The target was a DUF952 domain-containing protein, and the stretch modelled here may be only one domain of it. DUF stands for domain of unknown function, so the name says little about what the protein does.

Target sequence: MSIILHIARRQDWEASVPYGYYEPDSLDTDGFIHCSTIGQTVDIANQFYANQQDLVLLCIDKYQTEAEVKYEVPACAGDEWAGSLFPRIYGPLNLSAVVLVVEFVPGEDGMFKLPAEIGWLIASLN

The site lay where several parts of the target came together. One helix supplied W13, V17, P18 and Y19, leading into a loop with G20 and Y21. Another run carried N94, L95, S96 and A97, then V98 and a strand with V99, L100, V101 and E103. W120, L121 and S124 came from a further helix, and E66 sat in a loop. It was a mostly greasy, aromatic surface, with exposed backbone and one acid at E66.

The binder was a minibinder of 63 residues, folded as three helices. Helices 1 and 3 faced the target.

Starting design: SAYERMAANVAQAMEAVRQGRLGDLEAALRAYEEAGKDLKGDRRYQNQHQYIKNMLKVLRAMQ

Co-folded model of the target and the binder:
């Protein structure tokens, strides 16, 4: 699967568009952009982003990124993520690699679910 | 400036996708290409242009 996902604040994504590259603060603090697979994203969102509003999912074709993508075990993910590999982008994200951006809003219970558009994106790639 | 017009057209493209309006997305792409016609070698143009085309591909598949 060529698609990896990034949870971004809408304002940060929109501010990046005029420059053609997305450069979140994690590039400075951690050295990379935090991503997840389609299968990981909802659980990560519910663990770390619960009740947060104004988020978007960036759907990224990892084969179109200018920066290197590595799959690594997160240092601070706790026992439930031990040994799980998460995608990381080691540099600015060129907008040309972003194939879809969808709103990522929690339901009434404050919990996220995978947006239907992700299923549609996967189907369109086949 | 050309960059300002390019940014405005990318914003219009993003709105067209959010609304599901294929014709508006196609119009935004044409306006973007006109605004950046002398900047095709520029990395900002290349990244924004391809991003709009990525959105168009997905929106067409959803119709």
């Amino acid at each position: 699967m060529s698609i990896i996902l990034h949870i971004a604040r809408r304002q940060d994504w929109e501010a990046s568009v005029p420059y053609g590259y997305y450069e979140p603060d994690s590039l400075d603090t951690d050295g990379f952009i935090h991503c997840s697979t389609i299968g990981q994203t909802v659980d990560i969102a519910n663990q770390f982003y619960a009740n947060q509003q104004d988020l978007v999912l960036l759907c990224i074709d990892k084969y179109q990124t200018e920066a290197e993508v590595k799959y690594e075990v997160p240092a601070c993910a706790g026992d439930e993520w031990a040994g799980s590999l998460f995608p990381r982008i080691y540099g600015p994200l060129n907008l040309s690699a972003v194939v879809l951006v969808v709103e990522f809003v929690p339901g009434e219970d404050g919990m996220f679910k995978l947006p239907a558009e992700i299923g549609w994106l996967i189907a369109s790639l086949n | 400036s050309a960059y300002e017009r390019m940014a405005a057209n990318v914003a219009q493209a993003m709105e067209a996708v959010r609304q599901g309006r294929l014709g508006d997305l196609e119009a935004a792409l044409r306006a973007y290409e006109e605004a950046g016609k002398d900047l095709k070698g520029d990395r900002r143009y290349q990244n924004q242009h391809q991003y709009i085309k990525n959105m168009l591909k997905v929106l067409r598949a959803m119709q």

Everything I describe, the structures and the effects of mutations alike, was computed from predicted complexes and judged at the interface; nothing was measured. Each mutant was built on the best design so far and compared with it.

## Mutant 1: positions 7, 58 and 61

Three mutations came together: A to F at position 7, V to W at position 58 and A to D at position 61. In helix 1, binder A7 packed against target P18. In helix 3, V58 lightly touched V99, L100 and L121, and A61 grazed S124.

Following these three mutations, this binder was predicted to bind the target far more weakly, so the starting design stayed in place. The model found no arrangement of the complex it could trust, leaving no new contacts to read. Two bulky aromatics and a buried-side charge may have been too much for spots that had held small, greasy side chains, but the three can't be separated.

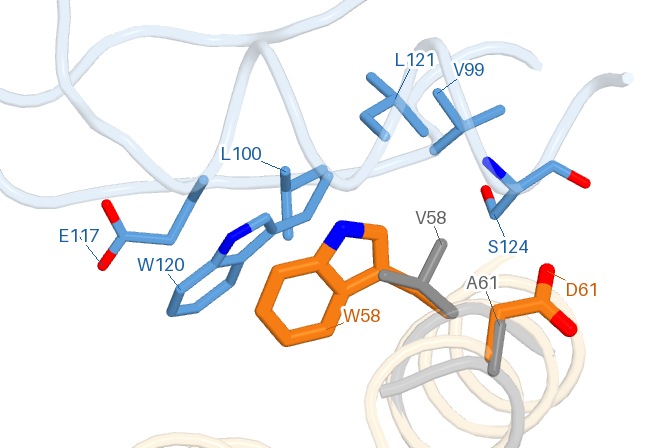
V to W at position 58 and A to D at position 61 (orange, old side chains gray), laid onto the earlier design's pose, near target V99, L100, E117, W120, L121 and S124 (blue). Throughout, dashed lines are the polar contacts of just the one model drawn; the text goes by what most predictions agree on, which may be fewer bonds.

## Mutant 2: position 30

Here R became D at position 30, in helix 2. The arginine had no lasting contact with the target.

R to D at position 30 probably impaired binding, according to the prediction, and the mutation was not kept. The modelled complex lost its confident placement. The charge was reversed, but at a residue that didn't touch the target, so the contacts don't explain the result.

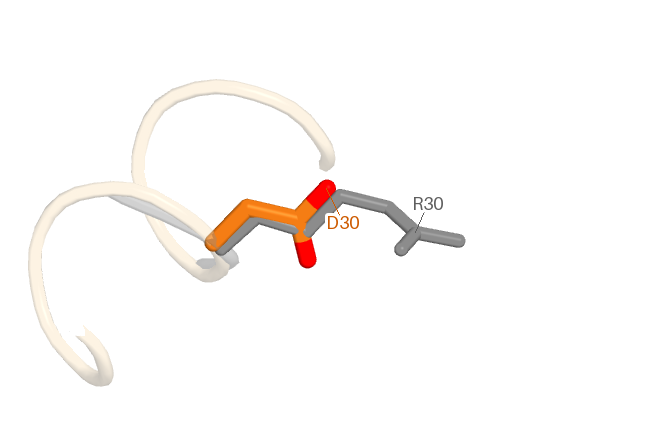
R to D at position 30, with no target residue close enough to be drawn.

## Mutant 3: positions 47 and 54

This mutant paired N to K at position 47 with N to H at position 54, both in helix 3. N47 hydrogen-bonded to the backbone of target G20 and to Y21 and S96, and packed on G20 and Y21. N54 hydrogen-bonded to the backbone of S96 and V98 and lay against V99.

It would seem, from the prediction, that the pair left affinity for the target much lower. The best design so far was unchanged. No dependable pose came out. Both mutations removed an asparagine amide that had been hydrogen-bonding, which may be the reason, though the pair doesn't tell us which loss mattered more.

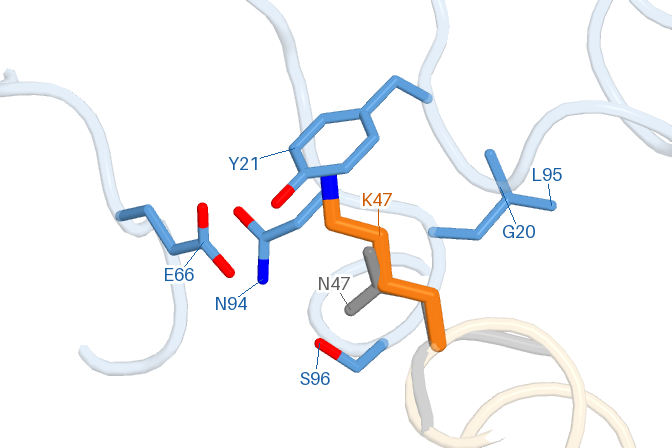
N to K at position 47, laid onto the earlier design's pose, near target G20, Y21, E66, N94, L95 and S96.

## Mutant 4: position 54

Position 54 came up again, this time alone, with N to D. The old N54 still held the backbone of S96 and V98 and packed on V99.

Mutant: N to D at position 54; predicted classification: strongly affinity-reducing. The asparagine stayed. Aspartate is nearly the same size, yet the model could not place the complex with confidence. An amide can both donate and accept hydrogen bonds, while a charged carboxylate can only accept them, so the likely problem was chemistry rather than bulk.

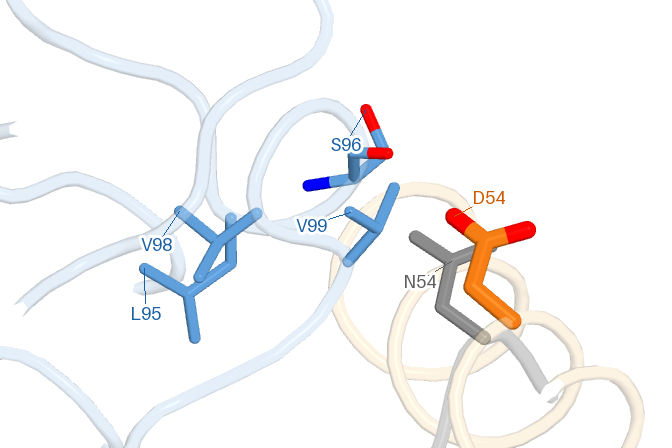
N to D at position 54, near target L95, S96, V98 and V99.

## Mutant 5: positions 7 and 14

Two helix 1 mutations were made together: A to G at position 7 and M to L at position 14. A7 packed on target P18, and M14 packed on target V17.

One would expect this double mutant, compared with the best design so far, to bind the target more weakly, so neither mutation was carried forward. L14 still rested on V17, but G7 had no steady partner, and binder Y51 lost its packing on V101. Glycine has no side chain to offer P18, which may have contributed; the two mutations were not tested apart here.

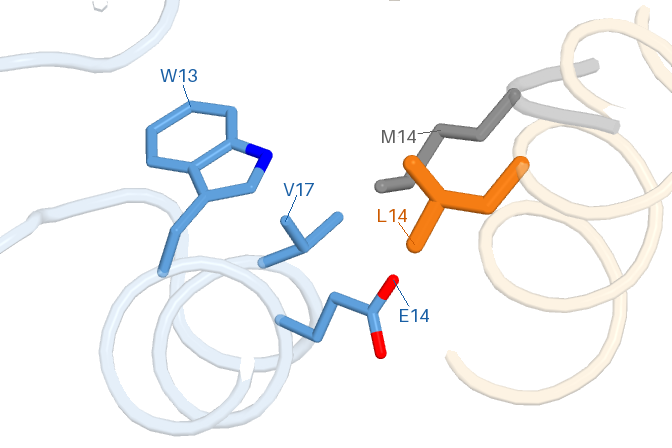
M to L at position 14, near target W13, E14 and V17.

## Mutant 6: positions 6, 57 and 62

The mutations were M to L at position 6, K to R at position 57 and M to R at position 62. Neither M6 nor K57 had a steady target contact. M62, near the end of helix 3, packed on target W120.

Following these three mutations, this binder was predicted to bind the target more strongly. It became the best design so far, and all three were carried forward. L6 and R57 still touched nothing steadily, while R62 kept the packing on W120. A positively charged side chain can sit favorably against an aromatic ring, so R62 is a plausible contributor, but nothing isolates it from the other two.

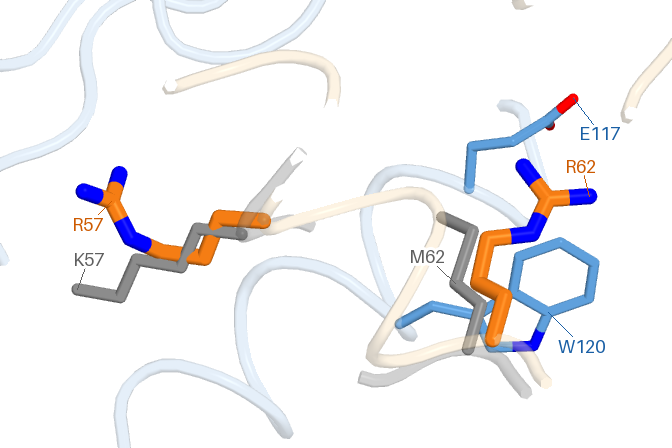
M to R at position 62 and K to R at position 57, near target E117 and W120.

## Mutant 7: positions 7, 51 and 62

Next came A to N at position 7, Y to K at position 51 and R to H at position 62. In the updated design A7 no longer had a steady contact. Y51, in helix 3, sat among W13, L95, V98 and V101, and R62 packed on W120.

This combination probably impaired binding badly, by the model's estimate, and the best design so far stood. The complex had no reliable pose. Swapping an aromatic ring for a charged, flexible lysine among greasy residues is a likely cause, though the other two mutations may have added to it.

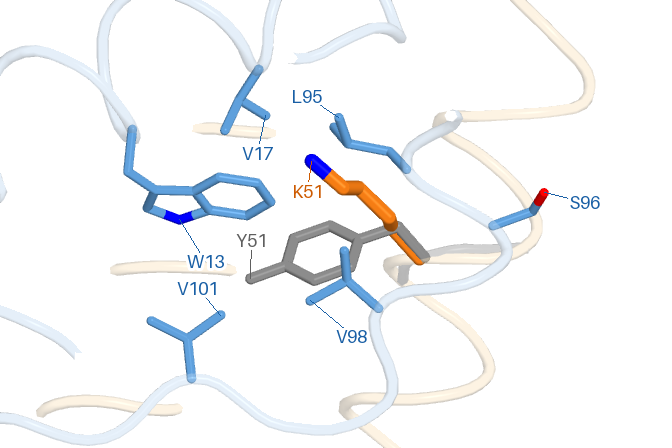
Y to K at position 51, laid onto the earlier design's pose, near target W13, V17, L95, S96, V98 and V101.

## Mutant 8: position 54

This was a single mutation, N to A at position 54. N54 was still hydrogen-bonded to the backbone of S96 and V98 and packed on V99.

It would seem, on the computed evidence, that N to A at position 54 left affinity for the target much lower, and N54 was retained. The model lost confidence in the pose. Alanine is small enough to fit but has no polar group in its side chain, so it could not replace those hydrogen bonds.

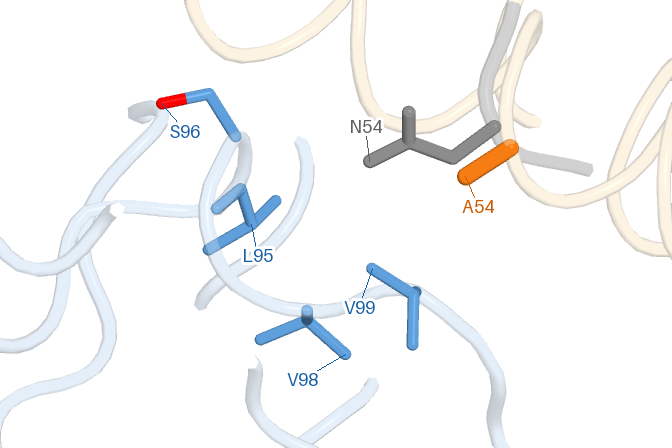
N to A at position 54, near target L95, S96, V98 and V99.

## Mutant 9: positions 7 and 44

The pair was A to L at position 7 and R to Q at position 44. A7 had no steady contact. R44, in helix 3, hydrogen-bonded to the backbone of P18 and packed on Y19.

Mutant: A to L at position 7 with R to Q at position 44; predicted classification: strongly affinity-reducing. Neither was kept. Again there was no trustworthy pose. Glutamine is polar but shorter and uncharged, so it may have covered Y19 less well; the bulkier residue at position 7 could equally have played a part.

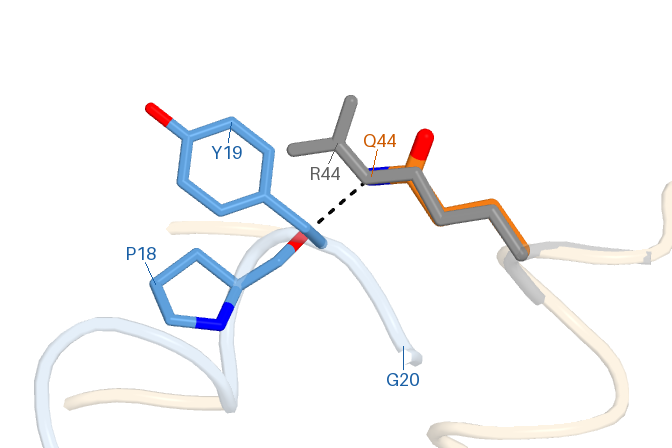
R to Q at position 44, near target P18, Y19 and G20.

## Mutant 10: positions 14, 44 and 51

Three contact residues changed: M to N at position 14, R to W at position 44 and Y to M at position 51. M14 packed on target E14 and V17, R44 held P18 and Y19 as before, and Y51 packed on W13, L95, V98 and V101.

One would expect this triple mutant, compared with the best design so far, to bind the target far more weakly. That design remained the reference. The predicted complex was too uncertain to read. Methionine is greasy but not aromatic, so the loss of the Y51 ring may have hurt, but with three contacts disturbed at once the blame can't be assigned.

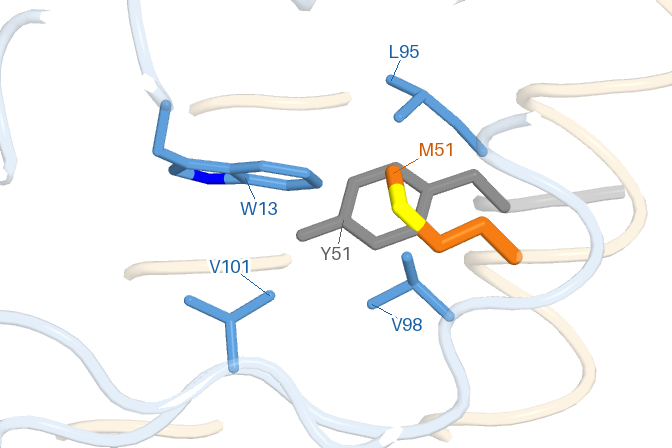
Y to M at position 51, near target W13, L95, V98 and V101.

## Mutant 11: positions 7, 44 and 50

This mutant combined A to V at position 7, R to L at position 44 and Q to L at position 50. A7 had no steady contact, R44 held the P18 backbone and Y19, and Q50 packed on S96.

Following these mutations, this binder was predicted to bind the target far more weakly, and none was adopted. No confident arrangement emerged. Leucine at position 44 could not hydrogen-bond through its side chain, a reasonable suspect among three changes.

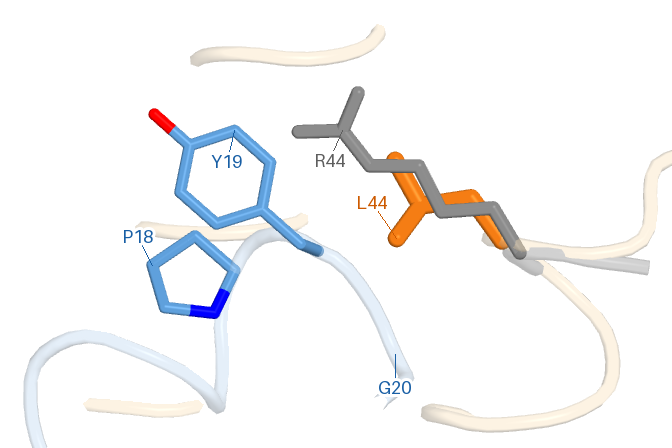
R to L at position 44, laid onto the earlier design's pose, near target P18, Y19 and G20.

## Mutant 12: positions 1 and 43

The mutations were S to D at position 1 and R to K at position 43. S1, in the loop at the start of the chain, touched nothing steadily. R43, in helix 3, formed a salt bridge with target E66.

The pair probably improved binding, the prediction suggested, and both mutations went into the new best design so far. K43 kept the salt bridge, as its positive charge would allow, and D1 still had no steady contact. Binder V10 lost its packing on target V17. The contacts therefore don't show where the gain came from.

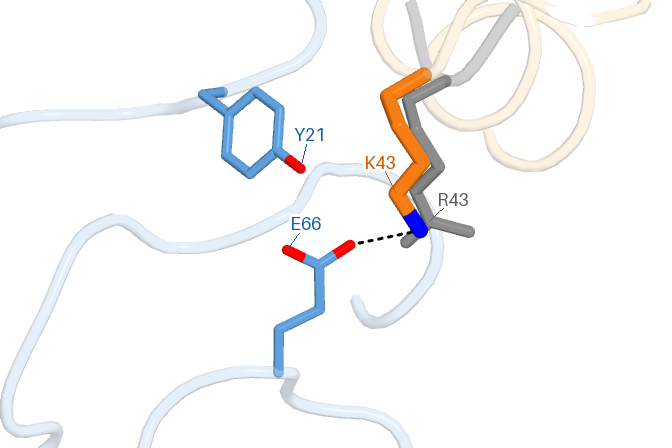
R to K at position 43, near target Y21 and E66.

## Mutant 13: position 55

M became I at position 55, in helix 3. M55 packed on V99 and L100 of the target strand.

It would seem, in the model, that M to I at position 55 left affinity for the target much lower, so M55 stayed. This time there was a pose to examine. I55 only grazed V99, L100 and V101, although Q48 gained packing on P18. Isoleucine is just as greasy but shorter and branched, so it probably reached the strand less well.

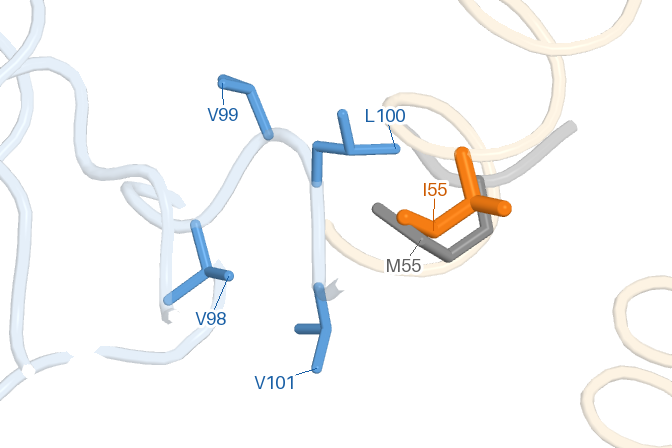
M to I at position 55, near target V98, V99, L100 and V101.

## Mutant 14: position 14

M became Y at position 14, in helix 1. The methionine packed on target E14 and V17.

Mutant: M to Y at position 14; predicted classification: strongly affinity-reducing. The methionine was kept. Y14 packed on target W13 and E14 and hydrogen-bonded to E14, and binder V10 regained V17. But N47 lost its packing on N94, and Y51 lost V17 and V101. The larger ring may have gained its own contacts at the expense of its neighbors'.

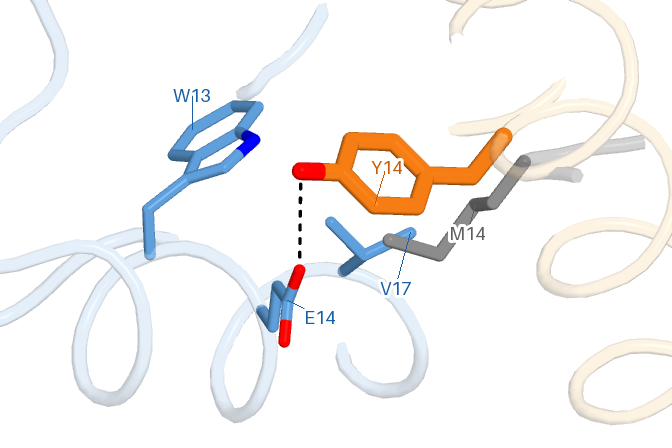
M to Y at position 14, near target W13, E14 and V17.

## Mutant 15: positions 54 and 58

The pair was N to T at position 54 and V to I at position 58. N54 held the backbone of S96 and V98 and packed on V99, while V58 packed on L100.

One would expect this double mutant, compared with the best design so far, to bind the target far more weakly, and it was set aside. T54 still lay on V99 but lost both backbone hydrogen bonds. I58 stayed on L100, Q48 gained P18, and M55 lost V99. Threonine is polar but shorter and has no amide, so the lost hydrogen bonds are the likeliest reason, with some doubt because position 58 changed too.

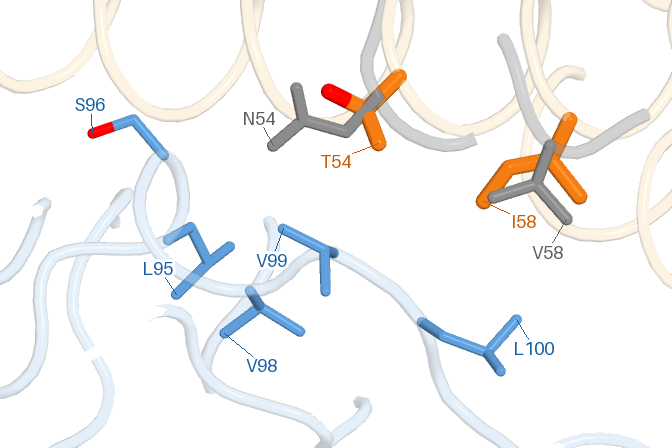
N to T at position 54 and V to I at position 58, near target L95, S96, V98, V99 and L100.

## Mutant 16: position 14

M to L at position 14 returned, now on its own. M14 packed on target E14 and V17.

Following M to L at position 14, this binder was predicted to bind the target far more weakly, and the methionine remained. L14 kept V17 but lost E14, while V10 gained V17. Leucine is shorter than methionine, which fits the lost contact, but so small a change doesn't explain so large a drop.

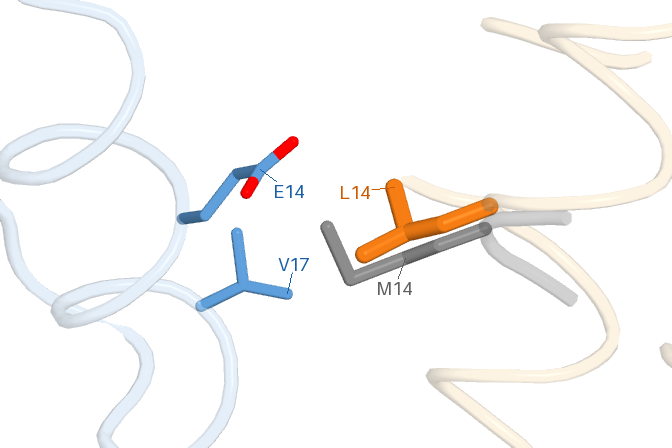
M to L at position 14, near target E14 and V17.

## Mutant 17: positions 48, 50 and 51

Three neighbors in helix 3 changed: Q to V at position 48, Q to T at position 50 and Y to I at position 51. Q48 hydrogen-bonded to the backbone of V17 and P18, Q50 packed on S96, and Y51 packed on W13, V17, L95, V98 and V101.

This triple mutant probably impaired binding severely, as modelled, and the best design so far was untouched. The binder shifted on the target. V48 just brushed V17, T50 kept S96, and I51 kept only L95. The K43 salt bridge with E66 disappeared, as did the N47 hydrogen bond to Y21. New packing by V10 on W13, M14 on V101 and binder V17 on W120 evidently didn't compensate. Losing the aromatic ring and the polar Q48 side chain together probably loosened the original fit.

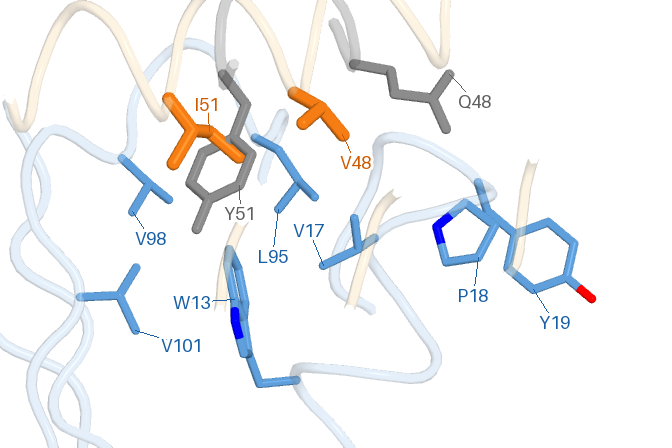
Y to I at position 51 and Q to V at position 48, near target W13, V17, P18, Y19, L95, V98 and V101.

## Mutant 18: position 14

M became E at position 14. The methionine still packed on target E14 and V17.

It would seem, from the prediction, that M to E at position 14 left affinity for the target higher. E14 was carried forward in the new best design so far. The binder's E14 hydrogen-bonded to target W13. Around it, A7 packed on P18, V10 on target V17, and binder V17 on L100. N47 lost its contacts with Y21 and N94. A polar partner for W13 may have helped, but polarity alone isn't the rule, since tyrosine here also made a hydrogen bond, to a different residue, and was predicted to do far worse.

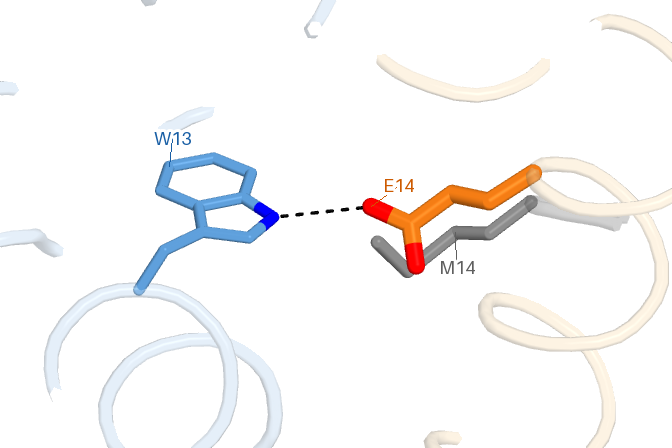
M to E at position 14, with the old binder laid onto the new pose, near target W13.

## Mutant 19: positions 14 and 54

This mutant put M back in place of E at position 14 and changed N to D at position 54. E14 hydrogen-bonded to W13, and N54 held the backbone of S96 and V98 and packed on V99.

Mutant: E to M at position 14 with N to D at position 54; predicted classification: strongly affinity-reducing. Both original residues stayed. The model gave no pose worth interpreting. N to D had been predicted to do great harm alone in an earlier design, so it probably weighed heavily here, with the lost E14 hydrogen bond a possible addition.

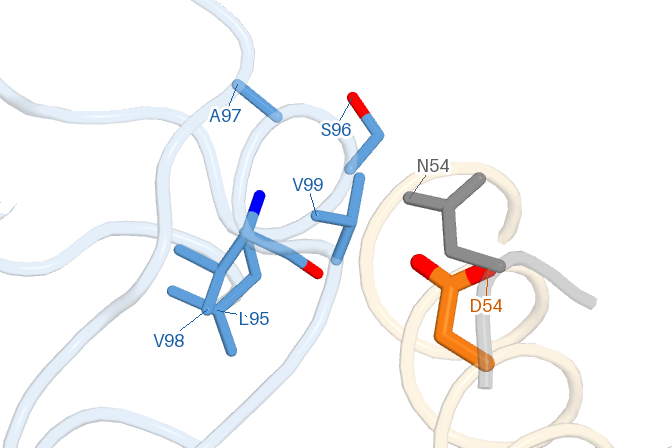
N to D at position 54, near target L95, S96, A97, V98 and V99.

## The best design overall

The run ended there, and the best design was the one with E at position 14. It also carried D1, L6, K43, R57 and R62, and was predicted to bind far better than the starting design.

Final design: DAYERLAANVAQAEEAVRQGRLGDLEAALRAYEEAGKDLKGDKRYQNQHQYIKNMLRVLRARQ

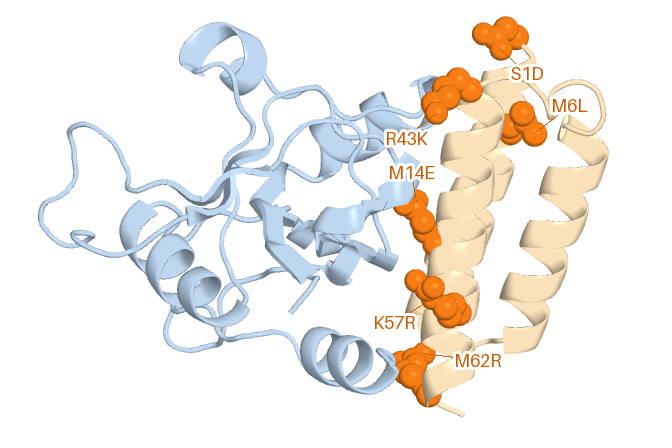
The whole final complex, with the target in pale blue, the binder in pale orange and the side chains that differ from the start as orange spheres.

## What this target wants from a binder

The predictions favored a helix 3 that carried most of the interface, with helix 1 supporting it. The clearest demand was asparagine at position 54, hydrogen-bonded to the backbone of S96 and V98. Aspartate and alanine were each predicted to be far worse alone, and histidine and threonine fared no better in combinations.

Position 55 favored methionine against the V99 and L100 strand; isoleucine alone was predicted to cost a great deal. Position 51 seemed to want tyrosine among W13, L95, V98 and V101. Lysine, methionine and isoleucine all went with large predicted losses, though always beside other mutations.

Position 14 favored glutamate, near W13. Leucine and tyrosine were each predicted to be much worse than methionine there, so neither grease nor an aromatic ring was a safe substitute.

Other lessons are softer. A positive charge at position 43 suited E66, and lysine kept that contact. Arginine at position 44 looked worth keeping beside P18 and Y19, and arginine at position 62 was compatible with W120. N47 and Q48 offered useful hydrogen bonds, but their replacements were tested only in company. Alanine at position 7 was never bettered, again only in combinations.

So the predictions favored keeping the polar side chains that reached exposed backbone, keeping the tyrosine in its greasy surroundings, and avoiding swaps that matched size but not chemistry, or greasiness but not shape. They also advised caution away from the interface: reversing the charge at position 30 was predicted to weaken binding, for reasons the contacts didn't reveal.